# Sequence changes in a minibinder against a bacterial iron-sulfur binding domain protein

The target was an iron-sulfur binding domain protein from bacteria.

Target sequence: MSTSKTLTFAFMDPPFESERTVTFFRLLDAALGRGASVRIFAYEGAVALAFARQSPHGNAVHGRDAAEEDHPLTREWIRALQEKAAAKELGFEWINCGLCVDERGVNDVIDGCGRGGPPDLWRYASDAFNTLTIGTR

Starting binder sequence: NEIYLDIVDIFLQSSQEEFDFLFTNGRVARKVARYARRKGLDVEFREAHPKGISAMPGTTFYRIILRKQ

In silico complex, binder last:
């Protein structure tokens, strides 16, 4: 591809506390499906999305569609997106805000998710066609 | 190039009553707002100046709030 777009996402919601988490993951999936590389900066509660020790019984409880038990664990959804990006030869980068990680004790994250801070978001945004920030309450 | 319109369609399929987000690309933001209005949504659209971690120096943000009617 001679021209591909990279989209930067900033997200702050913890795993499935609100329906915005489902919307976020569906947007990432749609972006990859359309051939865009993605870069994510997760801060506040969203640093827990990549946590490796999520309970299998911790269901998403806050979406209007949450009556269904079909949501994967957020670490599993991230891993599936990483695999999708790799299969399509697209970039997938995920950075957790380190201070937010330390505050929440969620240091043990899945492979391919890193640690950083606001300057990394600024770097991602400066290189991106567009940056989307979700979770303004 | 139509991922931004997907935002509207995904929101319409969701159980969310309201979706509030920021873009850094104004041309794209205006396109999304126009499409959302065509889909029957109530749309607020304005320049924004977020604070905290999401703020990026020297960057103008465009806030879009979609609401189902």
């Amino acid at each position: 591809m001679s021209t591909s777009k990279t989209l930067t996402f900033a997200f702050m919601d913890p795993p499935f506390e609100s329906e915005r988490t489902v919307t976020f993951f569906r947007l990432l999936d749609a972006a990859l499906g359309r051939g865009a590389s993605v870069r994510i900066f997760a801060y506040e509660g969203a640093v827990a999305l990549a946590f490796a020790r999520q309970s299998p019984h911790g269901n998403a409880v806050h979406g209007r569609d949450a009556a269904e038990e079909d949501h994967p664990l957020t670490r599993e959804w991230i891993r599936a997106l990483q695999e999708k990006a790799a299969a399509k030869e697209l970039g997938f980068e995920w950075i957790n805000c380190g201070l937010c990680v330390d505050e929440r004790g969620v240091n043990d994250v899945i492979d391919g998710c890193g640690r950083g801070g606001p300057p990394d978001l600024w770097r991602y945004a400066s290189d991106a066609f567009n940056t989307l920030t979700i979770g303004t309450r | 190039n139509e991922i931004y319109l997907d935002i509207v369609d995904i929101f319409l399929q969701s159980s969310q009553e309201e979706f509030d987000f920021l873009f850094t690309n104004g041309r794209v933001a205006r396109k999304v707002a126009r499409y959302a209005r065509r889909k029957g949504l109530d749309v607020e659209f304005r320049e924004a100046h977020p604070k905290g971690i999401s703020a990026m120096p020297g960057t103008t943000f465009y806030r879009i709030i979609l609401r189902k009617q």

All structures and effects of mutations described here were computed predictions, not measurements.

1. Mutating the binder from S to T at position 14 and P to A at position 57 was predicted to be harmful relative to the starting design, which served as the template, the best design so far. The new T14 only grazed target E19 and T23. Binder P57 had rested against target W122, which the smaller alanine hardly reached, so lost cover of that aromatic ring may explain the result.

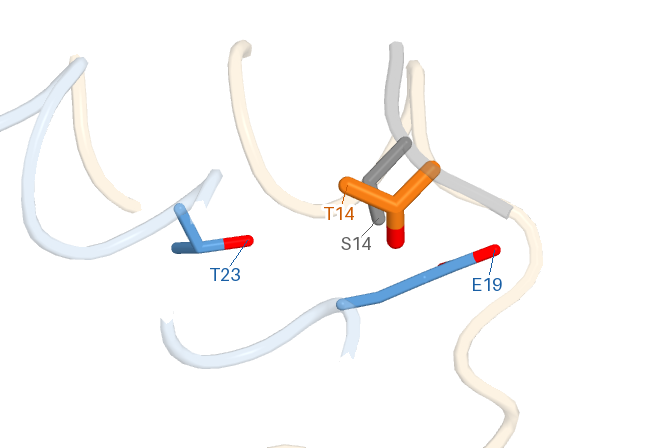
S to T at position 14 near target E19 and T23, with the old side chain gray, the new one orange and target residues blue. Only one of the repeated predictions is pictured each time, with dashes for its possible hydrogen bonds; only those that persist from model to model count as bonds in the text.

2. With I to L at position 7, I to Q at position 10 and T to Y at position 24, the design ranked far worse. In the template, the isoleucines of the binder's first helix lay against target L27, and binder T24 hydrogen-bonded to target N130 and T131. The variant could not be placed reliably, so its contacts are unknown. Disturbing both regions together may have been too much.

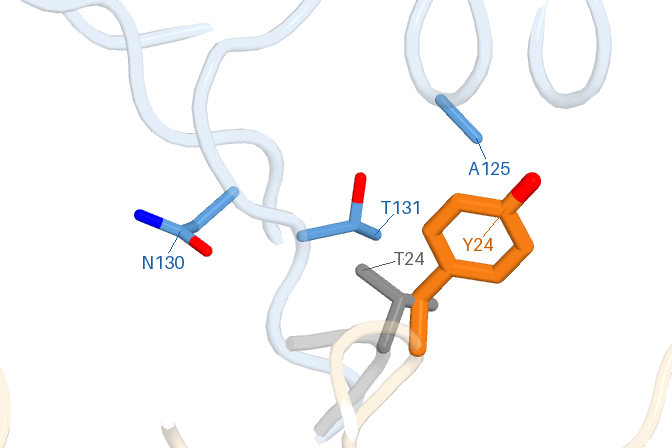
T to Y at position 24, with target A125, N130 and T131.

3. The modelled interface deteriorated after R to F at position 27 and P to L at position 57. Binder R27 had brushed target F129, whereas F27 found no lasting partner. The new L57 reached target L121 and A125 as well as W122, but binder M56 left W122, and binder D20 and L22 lost target T136. The local gain may have been outweighed by losses elsewhere.

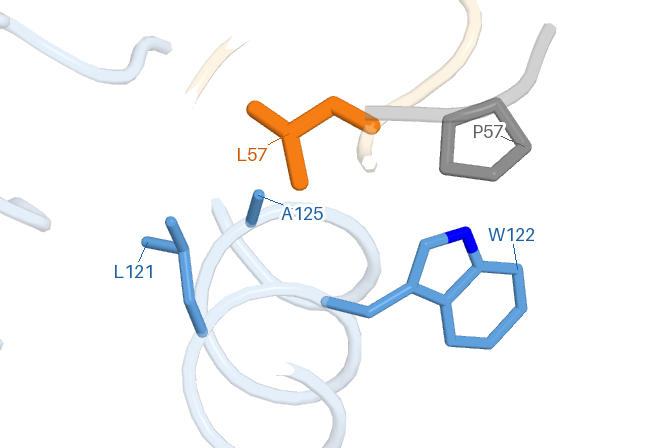
P to L at position 57, with target L121, W122 and A125.

4. This step combined I to M at position 7, Q to Y at position 16 and R to H at position 63, and was predicted to destabilize the complex greatly. Binder I7 had touched target L27, while binder Q16 had lain against target E19 and R20 and hydrogen-bonded to T23. Binder R63 had been peripheral. No trustworthy arrangement emerged for the variant, leaving the cause unresolved.

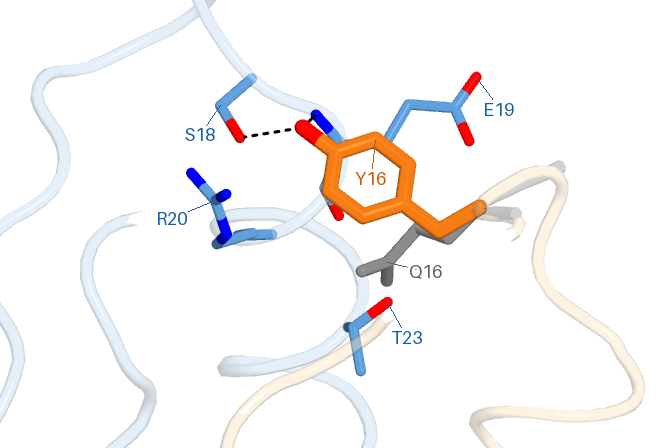
Q to Y at position 16, with target S18, E19, R20 and T23.

5. Changing F to L at position 19 and T to I at position 24 made the modelled interaction weaker. On the binder's first strand, L19 kept target R20 but no longer reached T23 or I134. The new I24 still touched target T131, yet the hydrogen bonds to N130 and T131 vanished. Isoleucine is branched like threonine but lacks its hydroxyl, which probably suits this polar strand edge.

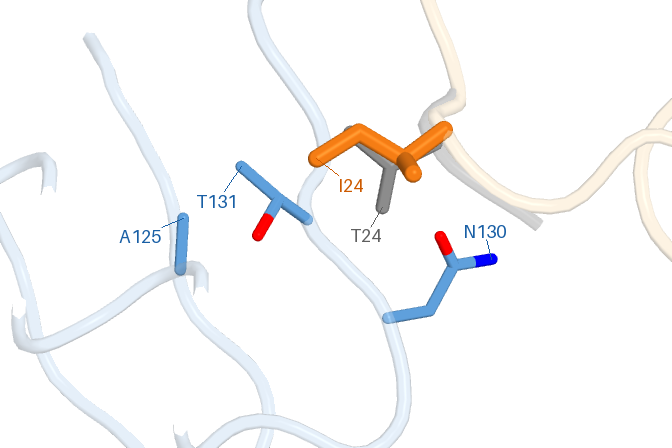
T to I at position 24, with target A125, N130 and T131.

6. Together, E to Y at position 2, D to N at position 20 and A to L at position 55 were predicted to be very harmful. Binder Y2 made no stable contact, and N20 traded a hydrogen bond with target T136 for a backbone bond with G135. The new L55 met target F41, P118 and L121, but binder I53 lost F41 and P118, suggesting that these loop residues competed for one surface.

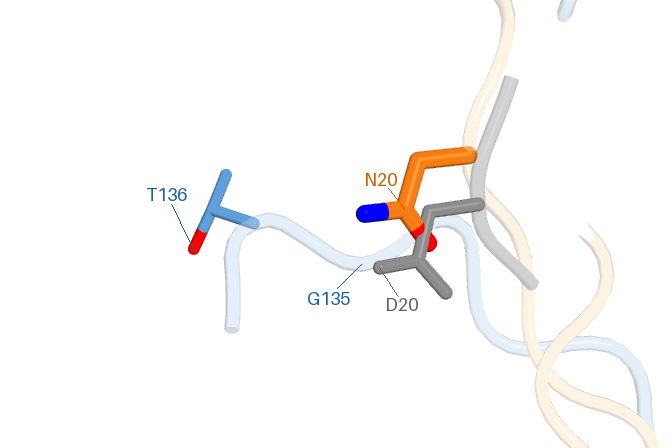
D to N at position 20, with target G135 and T136.

7. A variant carrying I to Y at position 3, I to E at position 10 and D to F at position 20 ranked far worse. Binder Y3 extended its reach to target F9, L27 and R34. Binder E10 formed a salt bridge with target R26 but gave up T23 and L27, while binder F20 exchanged target T136 for G135 and R137. An exposed charge pair may have been poor compensation for nonpolar packing.

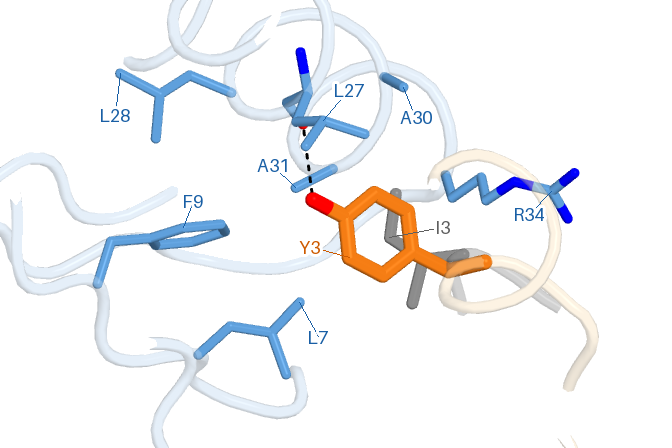
I to Y at position 3, with target L7, F9, L27, A30, A31 and R34.

8. The modelled interaction became much weaker with Y to I at position 4, I to M at position 10 and L to T at position 22. Binder I4 lost target L7 and only skimmed F129 and N130, and binder M10 lost target T23. The new T22 preserved backbone pairing with target T133 without leucine's packing on T133 and T136. Thinner packing at each site was a plausible cause.

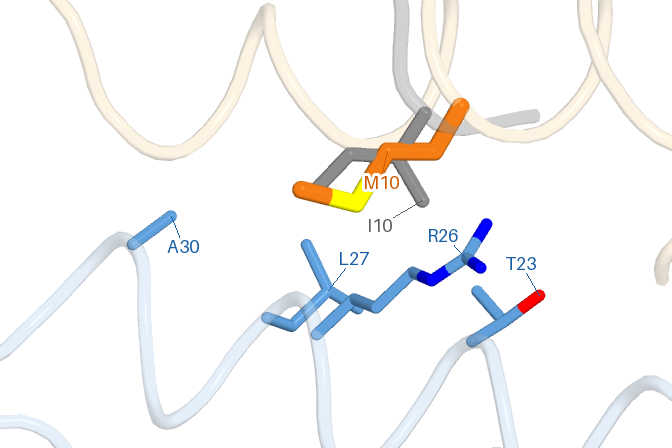
I to M at position 10, with target T23, R26, L27 and A30.

9. With I to F at position 3, S to F at position 54 and T to I at position 59, the modelled interface improved greatly. Binder F3 retained target L7, A30 and A31 and added F9 and L27. Where serine had made only glancing contact, F54 settled against target A10, Y43, L121 and T133. Binder I59 engaged target A125, and the backbone of binder I53 gained a hydrogen bond to target W122. Burying more nonpolar surface in separate patches probably helped, although no single mutation can be credited. This variant became the template.

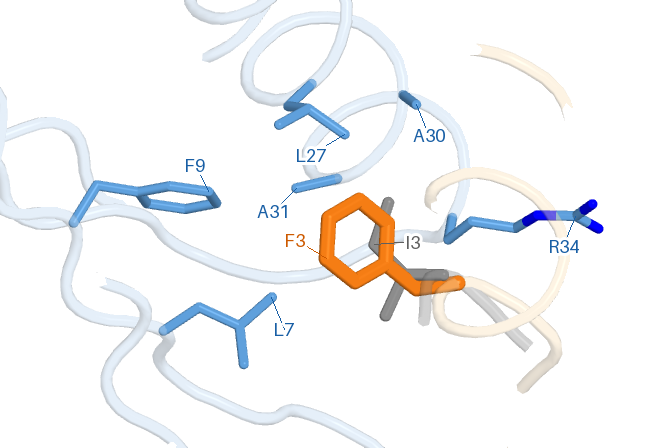
I to F at position 3, with target L7, F9, L27, A30 and A31.

10. Against the new template, Q to W at position 16, T to S at position 24 and N to Q at position 25 ranked worse. Binder W16 lost the hydrogen bonds to target E19 and T23. Binder S24 maintained hydrogen bonding but, lacking threonine's methyl group, stopped packing against target T131. Since Q25 reproduced the asparagine's contacts, the other mutations seemed likelier causes.

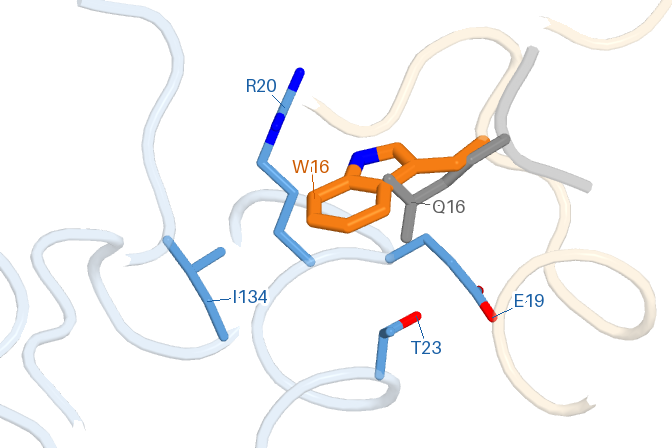
Q to W at position 16, with target E19, R20, T23 and I134.

11. Introducing S to W at position 14, N to Y at position 25 and M to F at position 56 was predicted to destabilize the complex severely. Binder W14 gained target V22 and R26, and F56 kept methionine's partners. However, Y25 lost the hydrogen bonds to target F129 and N130, and binder V28 also left F129. New aromatic contacts apparently could not make up for such losses.

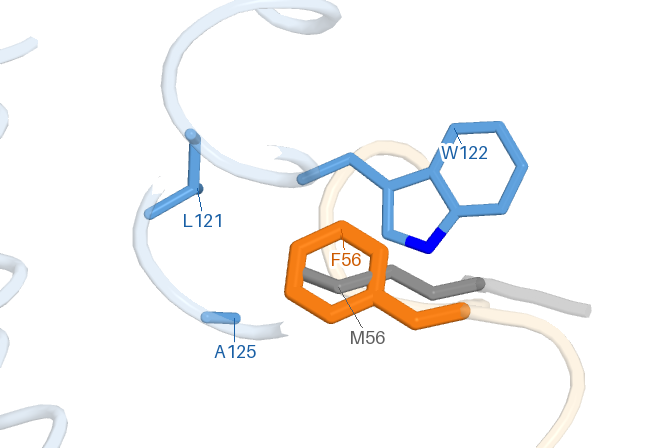
M to F at position 56, with target L121, W122 and A125.

12. The mutations L to K at position 12, Q to D at position 16 and I to G at position 53 weakened the modelled interaction. Position 12 stayed off the interface, and D16 kept most of glutamine's contacts. Binder I53 had covered target Y43, P118 and L121, with a backbone hydrogen bond to W122, whereas glycine merely brushed P118. Removing that side chain was the most evident explanation.

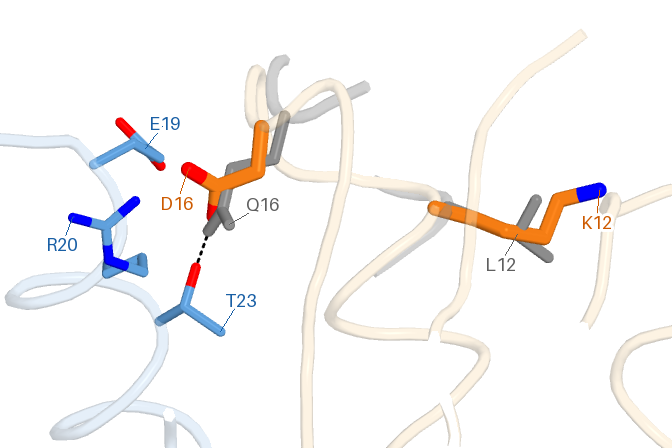
Q to D at position 16 and L to K at position 12, with target E19, R20 and T23.

13. Pairing I to W at position 10 with F to H at position 23 made the modelled interface deteriorate sharply. Binder W10 still met target R26 and L27, and H23 hydrogen-bonded to target N130. Nearby, binder D6 lost target A30, and binder I7 lost target L132. The bulky indole may have displaced the helix, or polar histidine may have been a poor neighbor for L132.

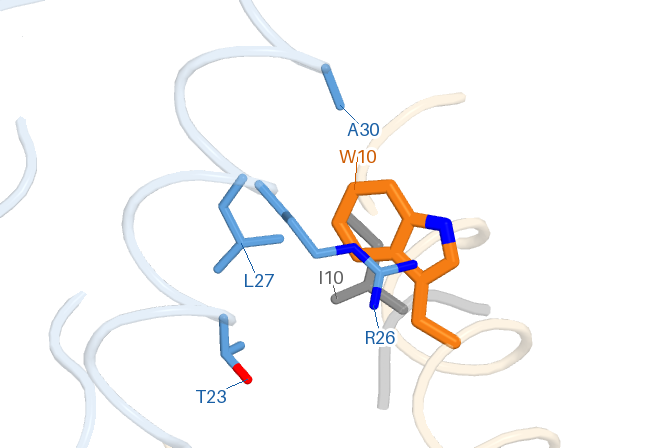
I to W at position 10, with target T23, R26, L27 and A30.

14. Changing F to M at position 23 and F to G at position 61 was predicted to be helpful. Binder M23 lay against target N130 and L132 just as phenylalanine had. Glycine removed a faint contact with target T133, and binder P57 regained target W122. These small shifts do not clearly explain the gain, though flexible methionine or a less crowded loop might have eased the fit. Both mutations were carried into the template.

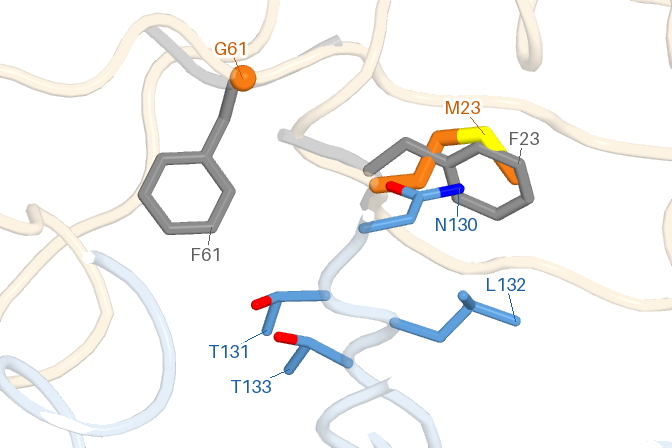
F to M at position 23 and F to G at position 61, with target N130, T131, L132 and T133.

15. Substituting I to V at position 7 and I to V at position 10 was predicted to be harmless, ranking about level with the template, which was retained. Binder V10 preserved contact with target T23, R26 and L27. Binder V7 kept target L27 and lost L132, which binder F3 picked up. A shorter, similarly branched nonpolar side chain seemed sufficient along this helix face.

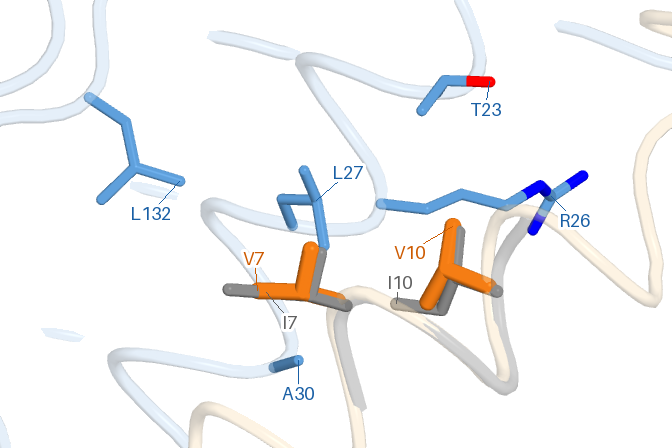
I to V at positions 7 and 10, with target T23, R26, L27, A30 and L132.

16. After D to E at position 6 and S to Y at position 14, the design ranked worse. Binder E6 maintained the salt bridge to target R34 but no longer sat against A30. The new Y14 hydrogen-bonded to target R26, while binder Q16 lost target R20. Keeping the charge and adding a hydrogen bond may not have offset the looser packing.

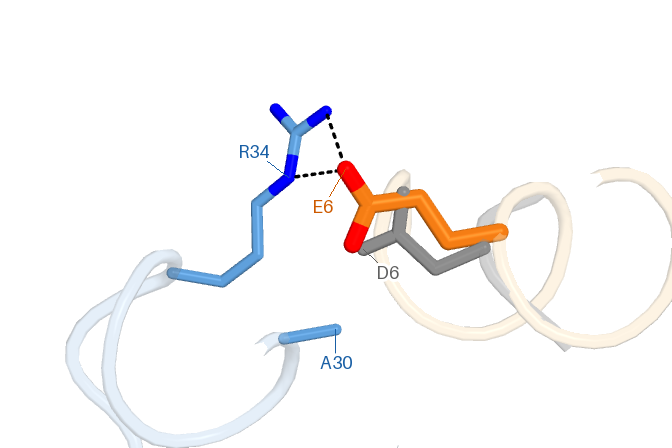
D to E at position 6, with target A30 and R34.

17. This step, I to W at position 7 with N to E at position 25, left the modelled interaction far weaker. Binder W7 reached target L7, but binder F3 lost target F9, L27 and A30, as though tryptophan had crowded it out. Binder E25 lost the hydrogen bond to the target F129 backbone, consistent with a carboxylate being unable to donate one as asparagine's amide can.

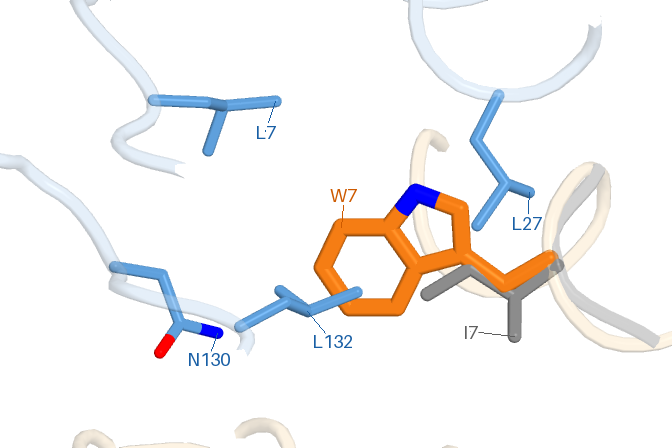
I to W at position 7, with target L7, L27, N130 and L132.

18. The combination of F to L at position 19, L to F at position 22 and M to F at position 56 was predicted to be harmful. Binder F19 had rested on target T23, L27 and I134, whereas leucine only grazed T23 and I134. Binder F22 retained just the backbone pairing with target T133, and F56 kept target W122 but lost L121 and A125. All remained hydrophobic, so shape probably mattered.

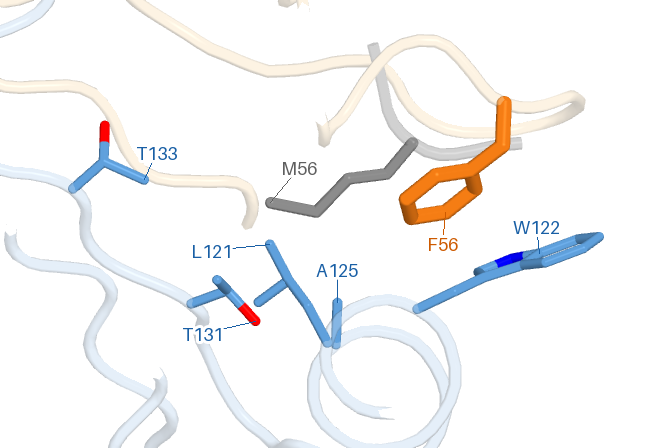
M to F at position 56, with target L121, W122, A125, T131 and T133.

19. With I to V at position 10 and Q to L at position 16, the ranking was essentially unchanged, and the template was kept. Valine again preserved isoleucine's contacts. Binder L16 lay against target E19, R20 and T23 without glutamine's hydrogen bond, and binder S15 gained target E19. Packing could apparently stand in for that bond.

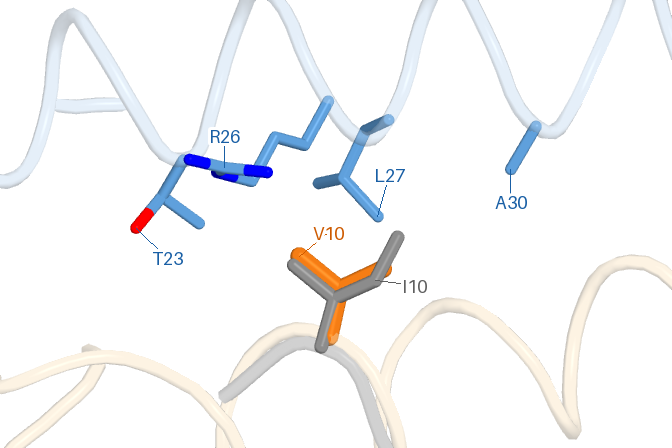
I to V at position 10, with target T23, R26, L27 and A30.

The best design overall came from step 14 and ranked far better than the start, with a confidently predicted interface. It carried I to F at position 3, F to M at position 23, S to F at position 54, T to I at position 59 and F to G at position 61.

Final binder sequence: NEFYLDIVDIFLQSSQEEFDFLMTNGRVARKVARYARRKGLDVEFREAHPKGIFAMPGITGYRIILRKQ

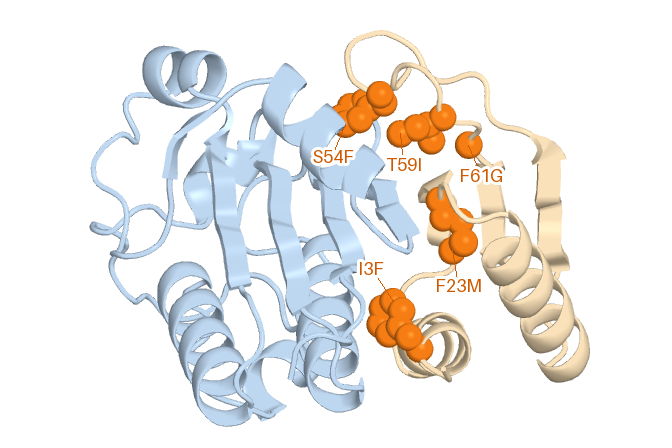
The whole final complex, with the target pale blue, the binder pale orange and side chains that differ from the start as orange spheres.

The predictions favor well-fitted nonpolar surfaces around a hydrogen-bonded strand, though preferences at single positions are inferred from grouped mutations. On the binder's first helix, they favor phenylalanine at position 3 against target L7, F9, L27, A30 and A31, aspartate at position 6 beside target R34, and isoleucine or valine at positions 7 and 10 over target L27. Tryptophan at either of those last positions, or a polar residue at 10, appeared only in much poorer variants. Position 16 accepted glutamine or leucine.

Along the binder's first strand and the loop after it, the predictions favor aromatic F19, nonpolar L22 and M23, and the small polar T24 and N25, which hydrogen-bond to target F129 through T131. Every variant replacing T24 or N25 ranked lower. In the later loop, they favor hydrophobic I53, F54, M56, P57 and I59 over the target patch formed by Y43, P118, L121, W122 and A125. They argue against stripping side chains from this loop, and against adding bulk that gains contacts by displacing a well-seated neighbor.